# Minibinder design against a YCII-related domain

The binder covers a patch of strands and adjoining loops on a YCII-related domain-containing protein from Actinomycetes. Nonpolar side chains sit there among charged residues and exposed backbone groups. All structures here are computed, and the effect of each mutation is inferred from those models rather than measured.

Target sequence: MHVLVLGRDGPQFVHEEHPLHEEHQAYMDRWLPRLLARGPLLSPDEHEGSVHVVRVDDPHMGHAFAFEEPFAAAGWYAAVTVTPYLPLTDGTMWDRPRAPRGTRSSFVTATSTPGGTYDDWVFAGSLLDADGLVVGFAGALDLTEHEAAARVPGAEVSRWRRGGRDQEV

Starting design, an 81-residue helical minibinder: SVEDLIEDTKFMVKVLEKNVEAVGLPEHKETYEKLKKKYEKLAAEYNPDEVEKEFKKFGKLMREMIKFFAELAAILEARRQ

Here is the predicted structure of the unmutated complex.
């Protein structure tokens, strides 16, 4: 199964250089074989949260991933949510086509699933409740917030970028 | 891996069941039962190398069916409001 893990930065989050930034990356390196996607939520250019989509064996492993993570464990998040997730895209964000450097990207959540295919999504999937009922949708697009909002009417849209060690300005 | 593909498909069968139940119409239960039996047959009868291609095809069908029943369940819930 998969989970979507959302972190919202709390007042203790340190944006400047700090040892926990490397510890966070090292933690994600250990989970990399299970990651479908990762990246920060931005507002407008400052880190405001995090998005991870991870393959887990059960909900307990999903919880362990989300709360043993160094930022979460240090209390740097004001909120962490772990939601069962059904991928609608094939492969990981690293397997899928990448937009040109400097392209703006957006993270989208909605209560209904967009129609059509997801070939141009970075990642996309259904949000599930604990019983497996579809209760929403989440994904990312290489579109600006304005363009993403037009693509998925009624969605909540955040600026996002691809995370990981190889991600640059 | 083939094991991941089998487990992902098994999970999709469980998700399909819940979203068919949420629709609550008897005619769709037969569709679910047919898809569940197809999963069970694929899991039991094929060697791992042949099964990978069929599980990928079946997984795509399962995603479409789950999306369909989820949309239908949402429409029916909105009408009850």
């Amino acid at each position: 199964m998969h989970v979507l893990v959302l972190g919202r930065d709390g007042p203790q989050f340190v944006h400047e250089e700090h040892p926990l930034h490397e510890e966070h990356q090292a933690y994600m390196d250990r989970w990399l074989p299970r990651l479908l996607a990762r990246g920060p939520l931005l507002s407008p250019d400052e880190h405001e949260g995090s998005v991870h989509v991870v393959r887990v064996d059960d909900p307990h492993m999903g919880h362990a991933f989300a709360f043993e993570e160094p930022f979460a464990a240090a209390g740097w998040y004001a909120a962490v949510t772990v939601t069962p997730y059904l991928p609608l895209t094939d492969g990981t964000m690293w397997d899928r086509p990448r937009a040109p450097r400097g392209t703006r990207s957006s993270f989208v959540t909605a209560t209904s699933t967009p129609g059509g295919t997801y070939d141009d999504w970075v990642f996309a999937g259904s949000l599930l409740d604990a019983d497996g009922l579809v209760v929403g949708f989440a994904g990312a697009l290489d579109l600006t917030e304005h363009e993403a909002a037009a693509r998925v009417p009624g969605a909540e849209v955040s600026r996002w970028r691809r995370g990981g060690r190889d991600q640059e300005v | 891996s083939v094991e991941d593909l089998i487990e992902d498909t098994k999970f999709m069968v469980k998700v399909l069941e819940k979203n068919v139940e949420a629709v609550g119409l008897p005619e769709h239960k037969e569709t679910y039962e047919k898809l569940k039996k197809k999963y069970e047959k694929l899991a039991a009868e094929y060697n791992p190398d042949e099964v990978e291609k069929e599980f990928k095809k079946f997984g795509k069908l399962m995603r479409e069916m789950i999306k369909f029943f989820a949309e239908l369940a949402a429409i029916l819930e909105a009408r009850r409001q």

At the start, binder helix 1 runs from target Arg55, which pairs with binder Asp4 and Asp8, across target Leu86 and Leu128 to the target loop spanning Asp131 to Val134. Helix 3 reaches target Leu88, Asp90 and Tyr118. Each step mutates the working design, meaning the best design so far, and is compared with it.

Step 1. Phe11 to Met and Ala22 to Asn are both in binder helix 1. Phe11 packs against target Met1 and Leu128, while Ala22 only grazes target Leu133. Placed in the working design, the pair shifts predicted binding unfavorably and is dropped. Met11 loses target Met1 and hardly reaches Leu128, Asn22 adds nothing, and the binder shifts, pulling its Lys18 off the target. A flexible chain may fill this nonpolar site less well than a ring, though the two mutations are not separated.

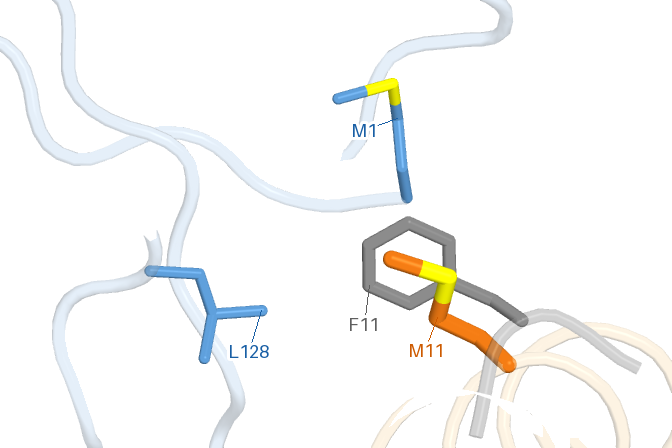
Phe11 to Met near target Met1 and Leu128, with the old side chain in gray, the new one in orange and target residues in blue. Each close-up shows one of several predicted models, with close polar atoms joined by dashes; the text follows the consensus of the predictions, so the two can differ.

Step 2. Val15 to Ile and Asn19 to His are also in helix 1. Val15 rests on target Leu128, and Asn19 packs on target Leu133 and hydrogen bonds to the backbone of target Gly132 and Val134. In the model, these mutations lower affinity, and neither is kept. Ile15 additionally touches target Gly132, but His19 loses the bond to that residue, and binder Lys18 leaves target Asp131 and Gly132. The bulkier pair probably fits this loop less closely.

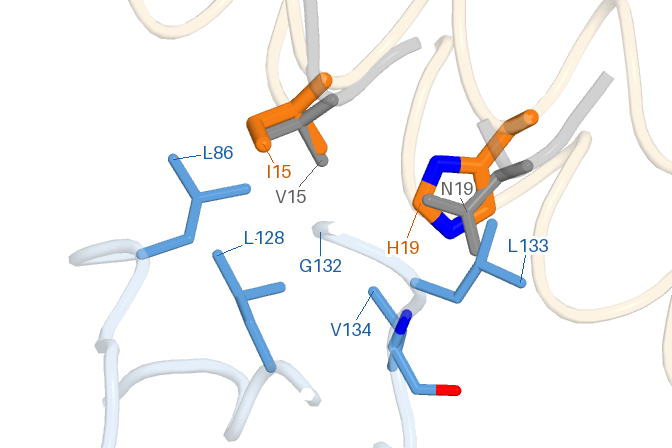
Asn19 to His and Val15 to Ile with target Leu128, Gly132, Leu133 and Val134.

Step 3. Asn19 to Trp is combined with Arg63 to Leu in helix 3. Asn19 bonds to the target loop, while Arg63 forms a salt bridge with target Asp90, packs on Leu88 and bonds to the Pro87 backbone. The change seems to hurt predicted binding badly and is discarded. No reliable placement of the binder emerges. Removing polar contacts from both helices at once is a plausible cause.

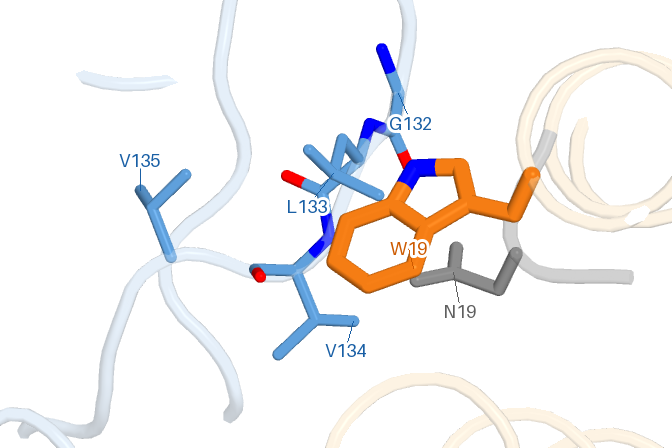
Asn19 to Trp, overlaid on the earlier design's pose, beside target Gly132 to Val135.

Step 4. Ala22 to Ser and Lys60 to Arg alter two binder residues that just brush the target, at Leu133 and Asp90 respectively. Predicted binding after these mutations is greatly reduced, so the working design stands. The model cannot settle on a bound pose, and the slight original contacts do not explain why.

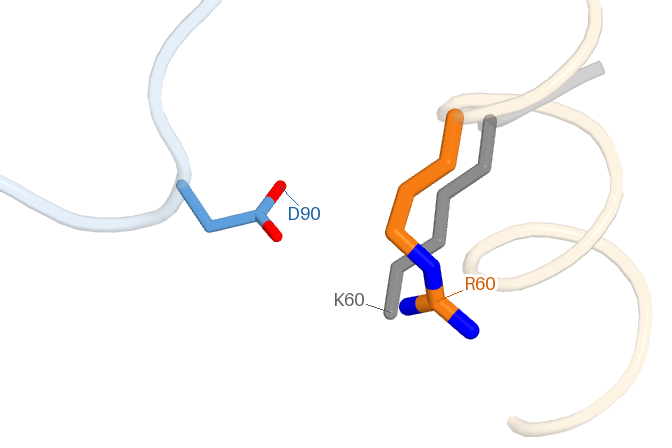
Lys60 to Arg near target Asp90.

Step 5. Asn19 to Tyr comes with Ile66 to Val in helix 3. Asn19 holds the backbone of target Gly132 and Val134, and Ile66 packs on target Leu86. If both mutations are made, the binder is expected to bind much worse, and they are set aside. The pose is too uncertain to show contacts. A large ring may be unable to take the place of a compact amide, and the shorter Val66 may contribute.

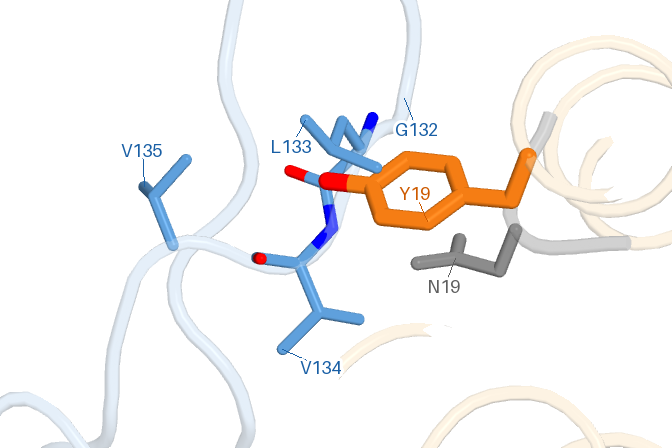
Asn19 to Tyr, overlaid on the earlier design's pose, beside target Gly132 to Val135.

Step 6. Lys18 to Asn and Asn19 to Asp change neighbors in helix 1. Lys18 lies against target Asp131 and Gly132, next to the loop bonds made by Asn19. In the working design, the pair shifts predicted binding sharply for the worse and is not retained. No dependable complex is modelled. Aspartate matches asparagine in size but cannot donate side-chain hydrogen bonds, and the pair also makes the binder more negative near target Asp131. Either could matter.

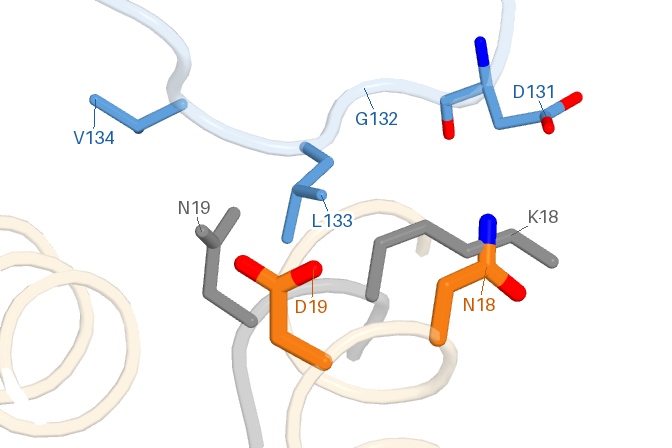
Asn19 to Asp and Lys18 to Asn, overlaid on the earlier design's pose, with target Asp131 to Val134.

Step 7. Asn19 to His is now paired with Arg63 to Lys. The original binder residues bond to the target backbone, Asn19 at Gly132 and Val134 and Arg63 at Pro87. These mutations lower the computed affinity and are dropped. Lys63 keeps the salt bridge to target Asp90 and the packing on Leu88 but loses Pro87. As in step 2, His19 bonds only to target Val134 and binder Lys18 loses its contacts, which suggests that histidine disturbs the fit to the loop.

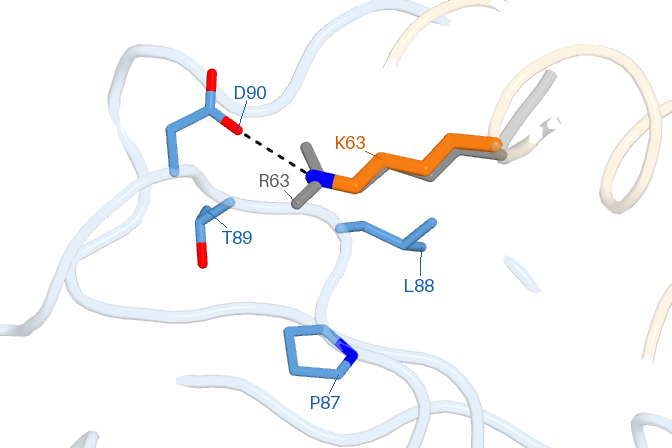
Arg63 to Lys with target Pro87, Leu88, Thr89 and Asp90.

Step 8. Met12 to Tyr in helix 1 accompanies Leu42 to Glu in helix 2. Met12 packs on target Leu86, and Leu42 has no steady contact with the target. The change seems to help greatly in the prediction, and both mutations enter the working design. Tyr12 keeps target Leu86 and adds a bond to the Pro87 backbone. The binder shifts, bringing its Phe11 and Val15 onto target Leu86, while its Ile66 leaves that residue and its Arg63 gives up target Pro87 and Leu88. The new seating may explain the gain, although Glu42, still away from the target, could act indirectly.

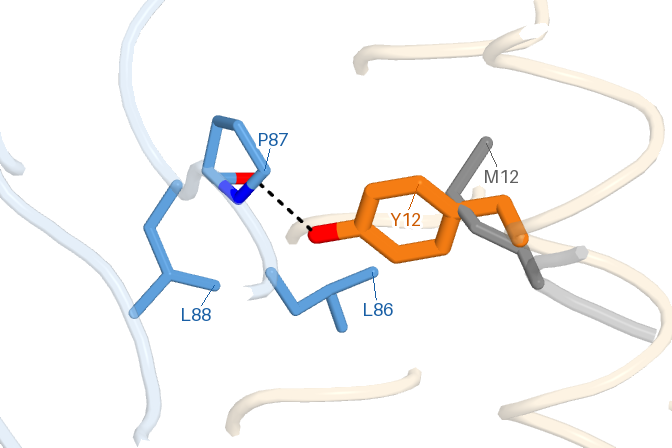
Met12 to Tyr with target Leu86, Pro87 and Leu88.

Step 9. Ala70 to Leu is a single mutation in helix 3, where the alanine now makes only glancing contact with target Tyr118. Modelled binding after the mutation is improved, and Leu70 is carried forward. It packs against target Leu88 and Tyr118, probably covering nonpolar surface that a methyl group cannot reach.

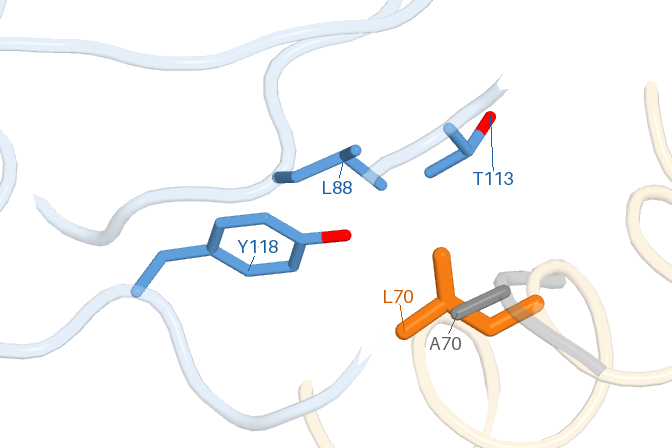
Ala70 to Leu with target Leu88, Thr113 and Tyr118.

Step 10. Asp8 to Leu and Arg80 to Tyr lie at opposite ends of the binder sequence. Asp8 forms a salt bridge with target Arg55, and Arg80 bonds to the backbone of target Val134. With both mutations, the binder is predicted to bind worse, so neither stays. Leu8 packs on target Pro87 instead, Tyr80 only skims target Leu133 and Val134, and binder Asp4 stops packing on target Arg55. The new nonpolar contact apparently does not repay the lost polar ones.

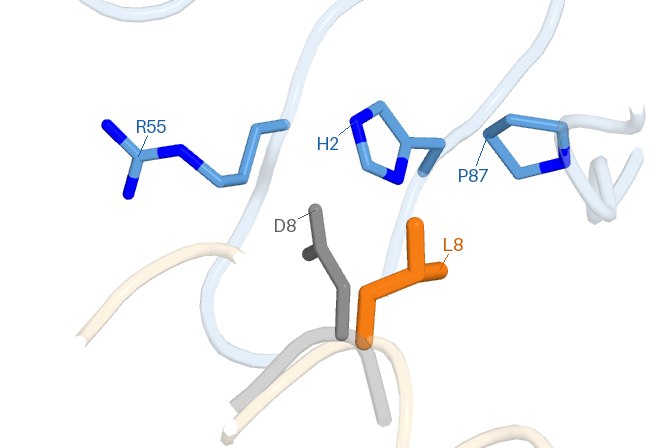
Asp8 to Leu with target His2, Arg55 and Pro87.

Step 11. Tyr12 to Ala is made with Ile66 to Arg. Tyr12 packs on target Leu86 and bonds to the Pro87 backbone, while Ile66 now rests on target Leu88. Placed in the working design, the pair shifts predicted binding favorably and is adopted. Ala12 scarcely touches target Leu86, but Arg66 bonds to the backbone of target Pro87 and Thr89, packs on Leu88 and forms a salt bridge with Asp90. Binder Phe11 and Val15 leave target Leu86, and binder Phe69 trades target Leu88 for Leu128. The gain could come from the arginine or from repacking around the smaller alanine.

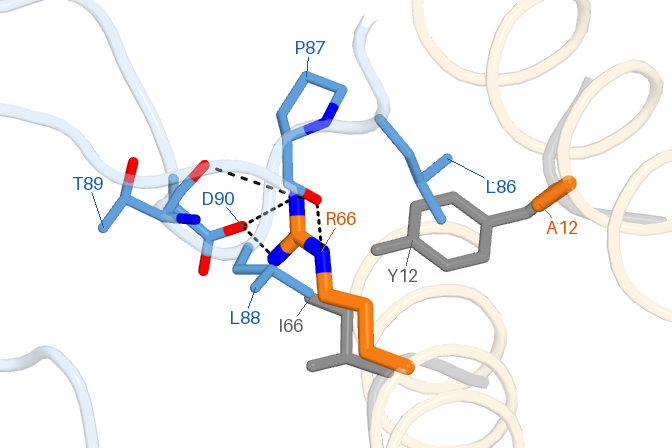
Ile66 to Arg and Tyr12 to Ala with target Leu86 to Asp90.

Step 12. Phe11 to Tyr is combined with Thr31 to Ile in helix 2. Phe11 sits on target Met1 and Leu128, and Thr31 makes no lasting target contact. These mutations lower predicted affinity steeply and are discarded. The model finds no convincing pose. An added hydroxyl may be hard to accommodate at this nonpolar site, though Ile31 could also affect the binder's fold.

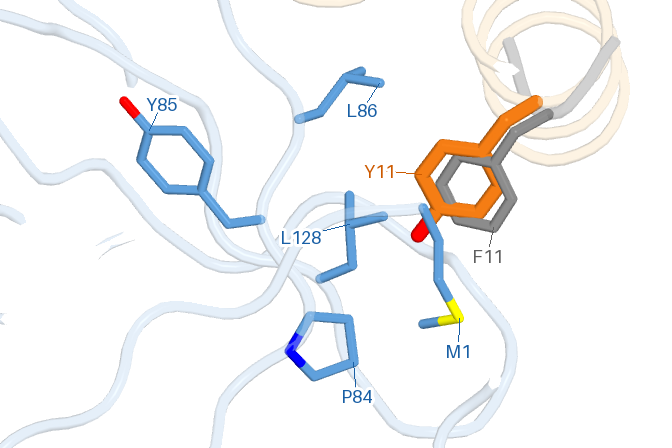
Phe11 to Tyr with target Met1, Pro84, Tyr85, Leu86 and Leu128.

Step 13. Arg66 to Lys and Leu70 to Arg are a turn apart in helix 3. Both original residues pack on target Leu88, and Arg66 also binds target Pro87, Thr89 and Asp90. The change seems to do little to predicted binding, and the working design stands. Lys66 keeps only target Pro87 and Leu88, and binder Arg63 loses its salt bridge. Arg70 packs on target Leu88 and Tyr118 and bonds to Tyr118 and the backbone of Pro114 and Gly116. Gains and losses may cancel.

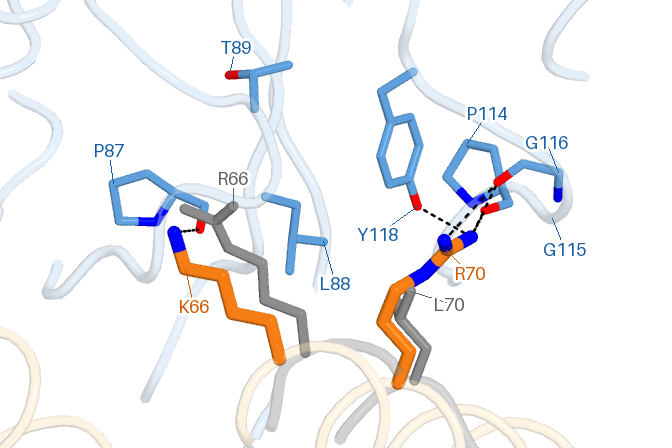
Leu70 to Arg and Arg66 to Lys with target Pro87, Leu88, Thr89, Pro114, Gly116 and Tyr118.

Step 14. Pro26 to Glu alters a helix 2 residue with no steady target contact. Computed binding after the mutation is essentially unchanged, and Pro26 stays. The glutamate does not engage the target either, which probably explains the result.

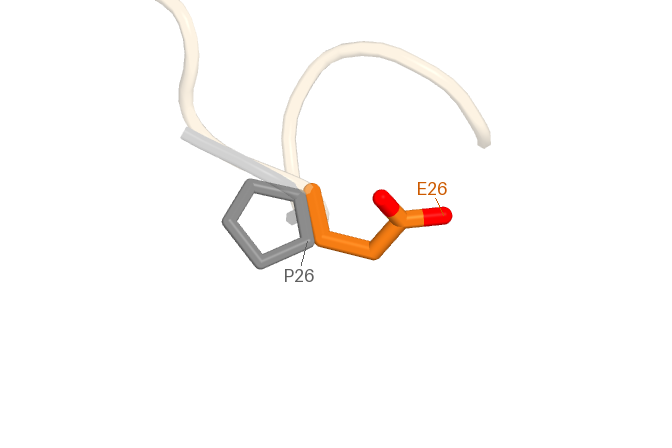
Pro26 to Glu, with no target residue close enough to be drawn.

Step 15. Arg66 to Val replaces the binder side chain that contacts target Pro87, Leu88, Thr89 and Asp90. If it is made, the binder is expected to bind about equally well, and Arg66 remains. Val66 hardly touches target Pro87 and Leu88, and the salt bridge from binder Arg63 also disappears. These polar contacts seem to add little overall, perhaps because water competes for them, so they are a doubtful explanation for step 11.

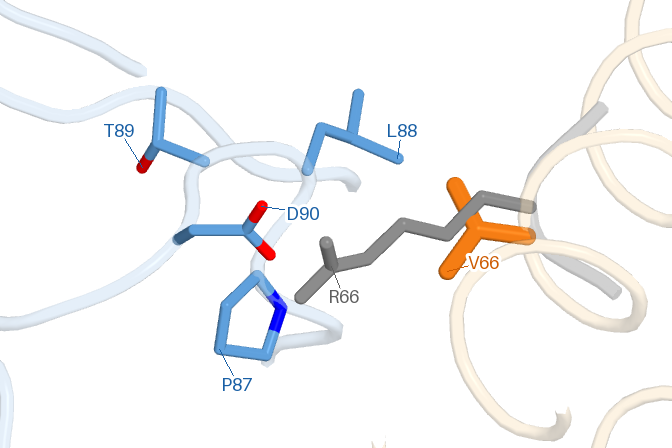
Arg66 to Val with target Pro87, Leu88, Thr89 and Asp90.

Step 16. Ala73 to Leu enlarges a helix 3 residue that packs on target Val134. In the working design, it shifts predicted binding unfavorably and is dropped. Leu73 also reaches target Thr113, but binder Leu76 loses target Val134, binder Phe69 moves from target Leu128 to Leu88, and binder Asp8 loses its salt bridge. The extra bulk probably props the helix away from the surface.

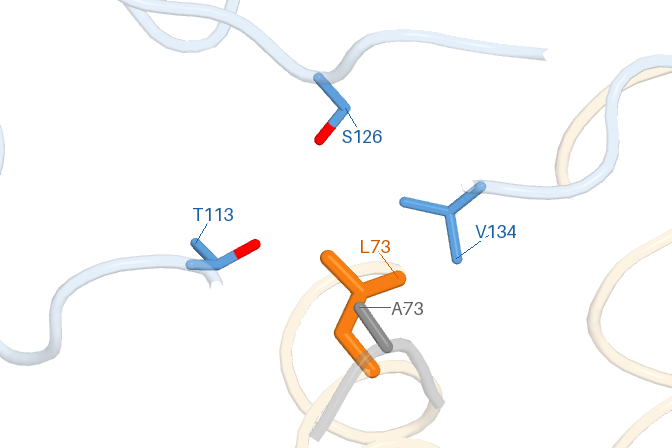
Ala73 to Leu with target Thr113, Ser126 and Val134.

Step 17. Phe69 to Tyr adds a hydroxyl to a helix 3 ring that packs on target Leu86, Ser126, Leu128 and Val134. The mutation keeps predicted affinity roughly unchanged and is not adopted. Tyr69 gains a hydrogen bond to target Ser126 and loses Leu128, apparently an even trade.

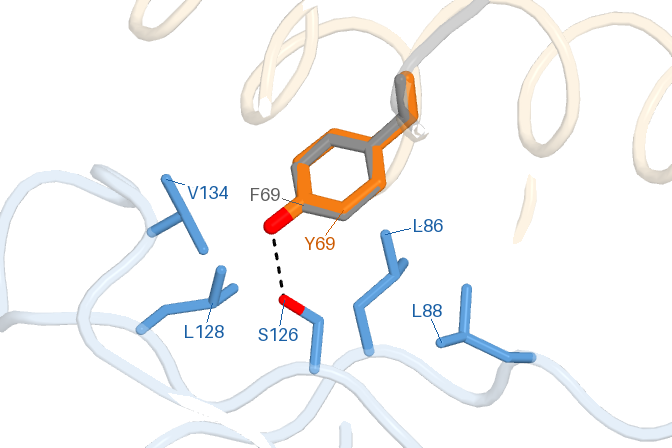
Phe69 to Tyr with target Leu86, Leu88, Ser126, Leu128 and Val134.

Step 18. Ala73 to Tyr comes with Gln81 to Asn at the binder's C-terminus. Ala73 rests on target Val134, and Gln81 grazes target Ser112. The change seems to hurt modelled binding and is not kept. Tyr73 packs widely and bonds to the backbone of target Thr111, Thr113 and Gly136, while Asn81 has no steady contact. As with Leu73, binder Phe69 loses target Leu128 and binder Leu76 loses target Val134. Binder Glu77 also swaps its bond to the target Thr113 backbone for one to Ser112. Crowding at position 73 is again the likely cost.

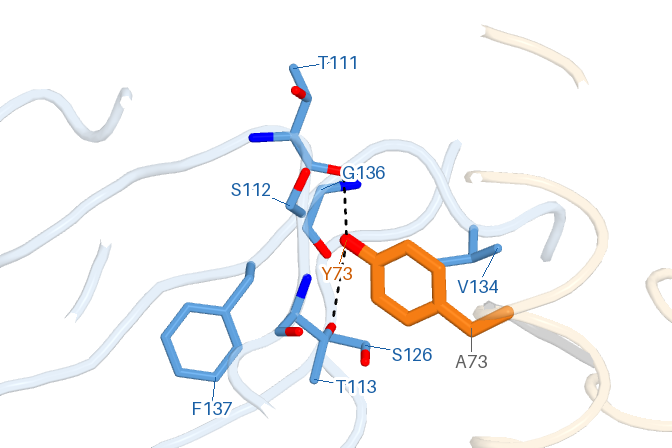
Ala73 to Tyr with target Thr111, Ser112, Thr113, Val134 and Gly136.

The best design overall is the one from step 11, which carries Met12 to Ala, Leu42 to Glu, Ile66 to Arg and Ala70 to Leu. Its interface is modelled with confidence, and it is predicted to bind far better than the starting design.

Final design: SVEDLIEDTKFAVKVLEKNVEAVGLPEHKETYEKLKKKYEKEAAEYNPDEVEKEFKKFGKLMREMRKFFLELAAILEARRQ

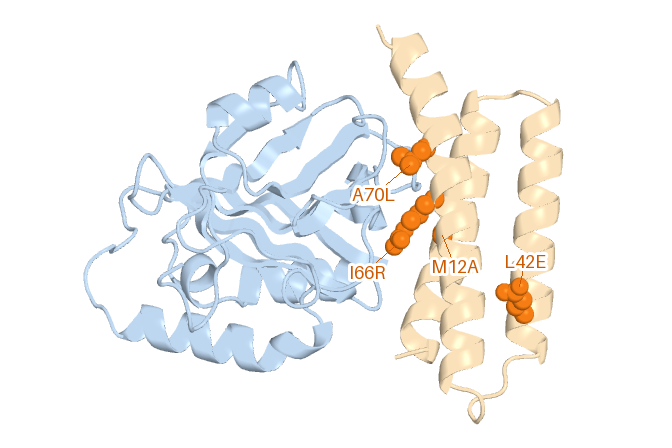
The final complex, with the target in pale blue, the binder in pale orange and side chains that differ from the start as orange spheres.

The predictions favor a nonpolar center in which binder Phe11, Val15 and Phe69 cover target Met1, Leu86, Leu128 and Val134. Tyrosine is tolerated at binder position 69. Position 70 benefits from a longer side chain that reaches target Leu88, such as leucine, whereas position 73 is best left as alanine so that binder Leu76 stays on target Val134.

Around this center, the models favor binder Asn19 against the backbone of target Gly132 and Val134, with binder Lys18 beside it. They also retain binder Asp4 and Asp8 at target Arg55, binder Glu77 at target Thr113 and binder Arg80 at the target Val134 backbone. Binder Arg63 and Arg66 pair with target Asp90, but position 66 does about as well with valine, and position 12 needs no large side chain in this design.

The mutations to avoid, as far as the predictions go, are bulky residues at binder position 73, rings or an acid at 19, and methionine or tyrosine at 11. The evidence for 11 and 19 comes entirely from paired mutations. A side chain that adds contacts of its own is not favored when it costs its neighbors theirs.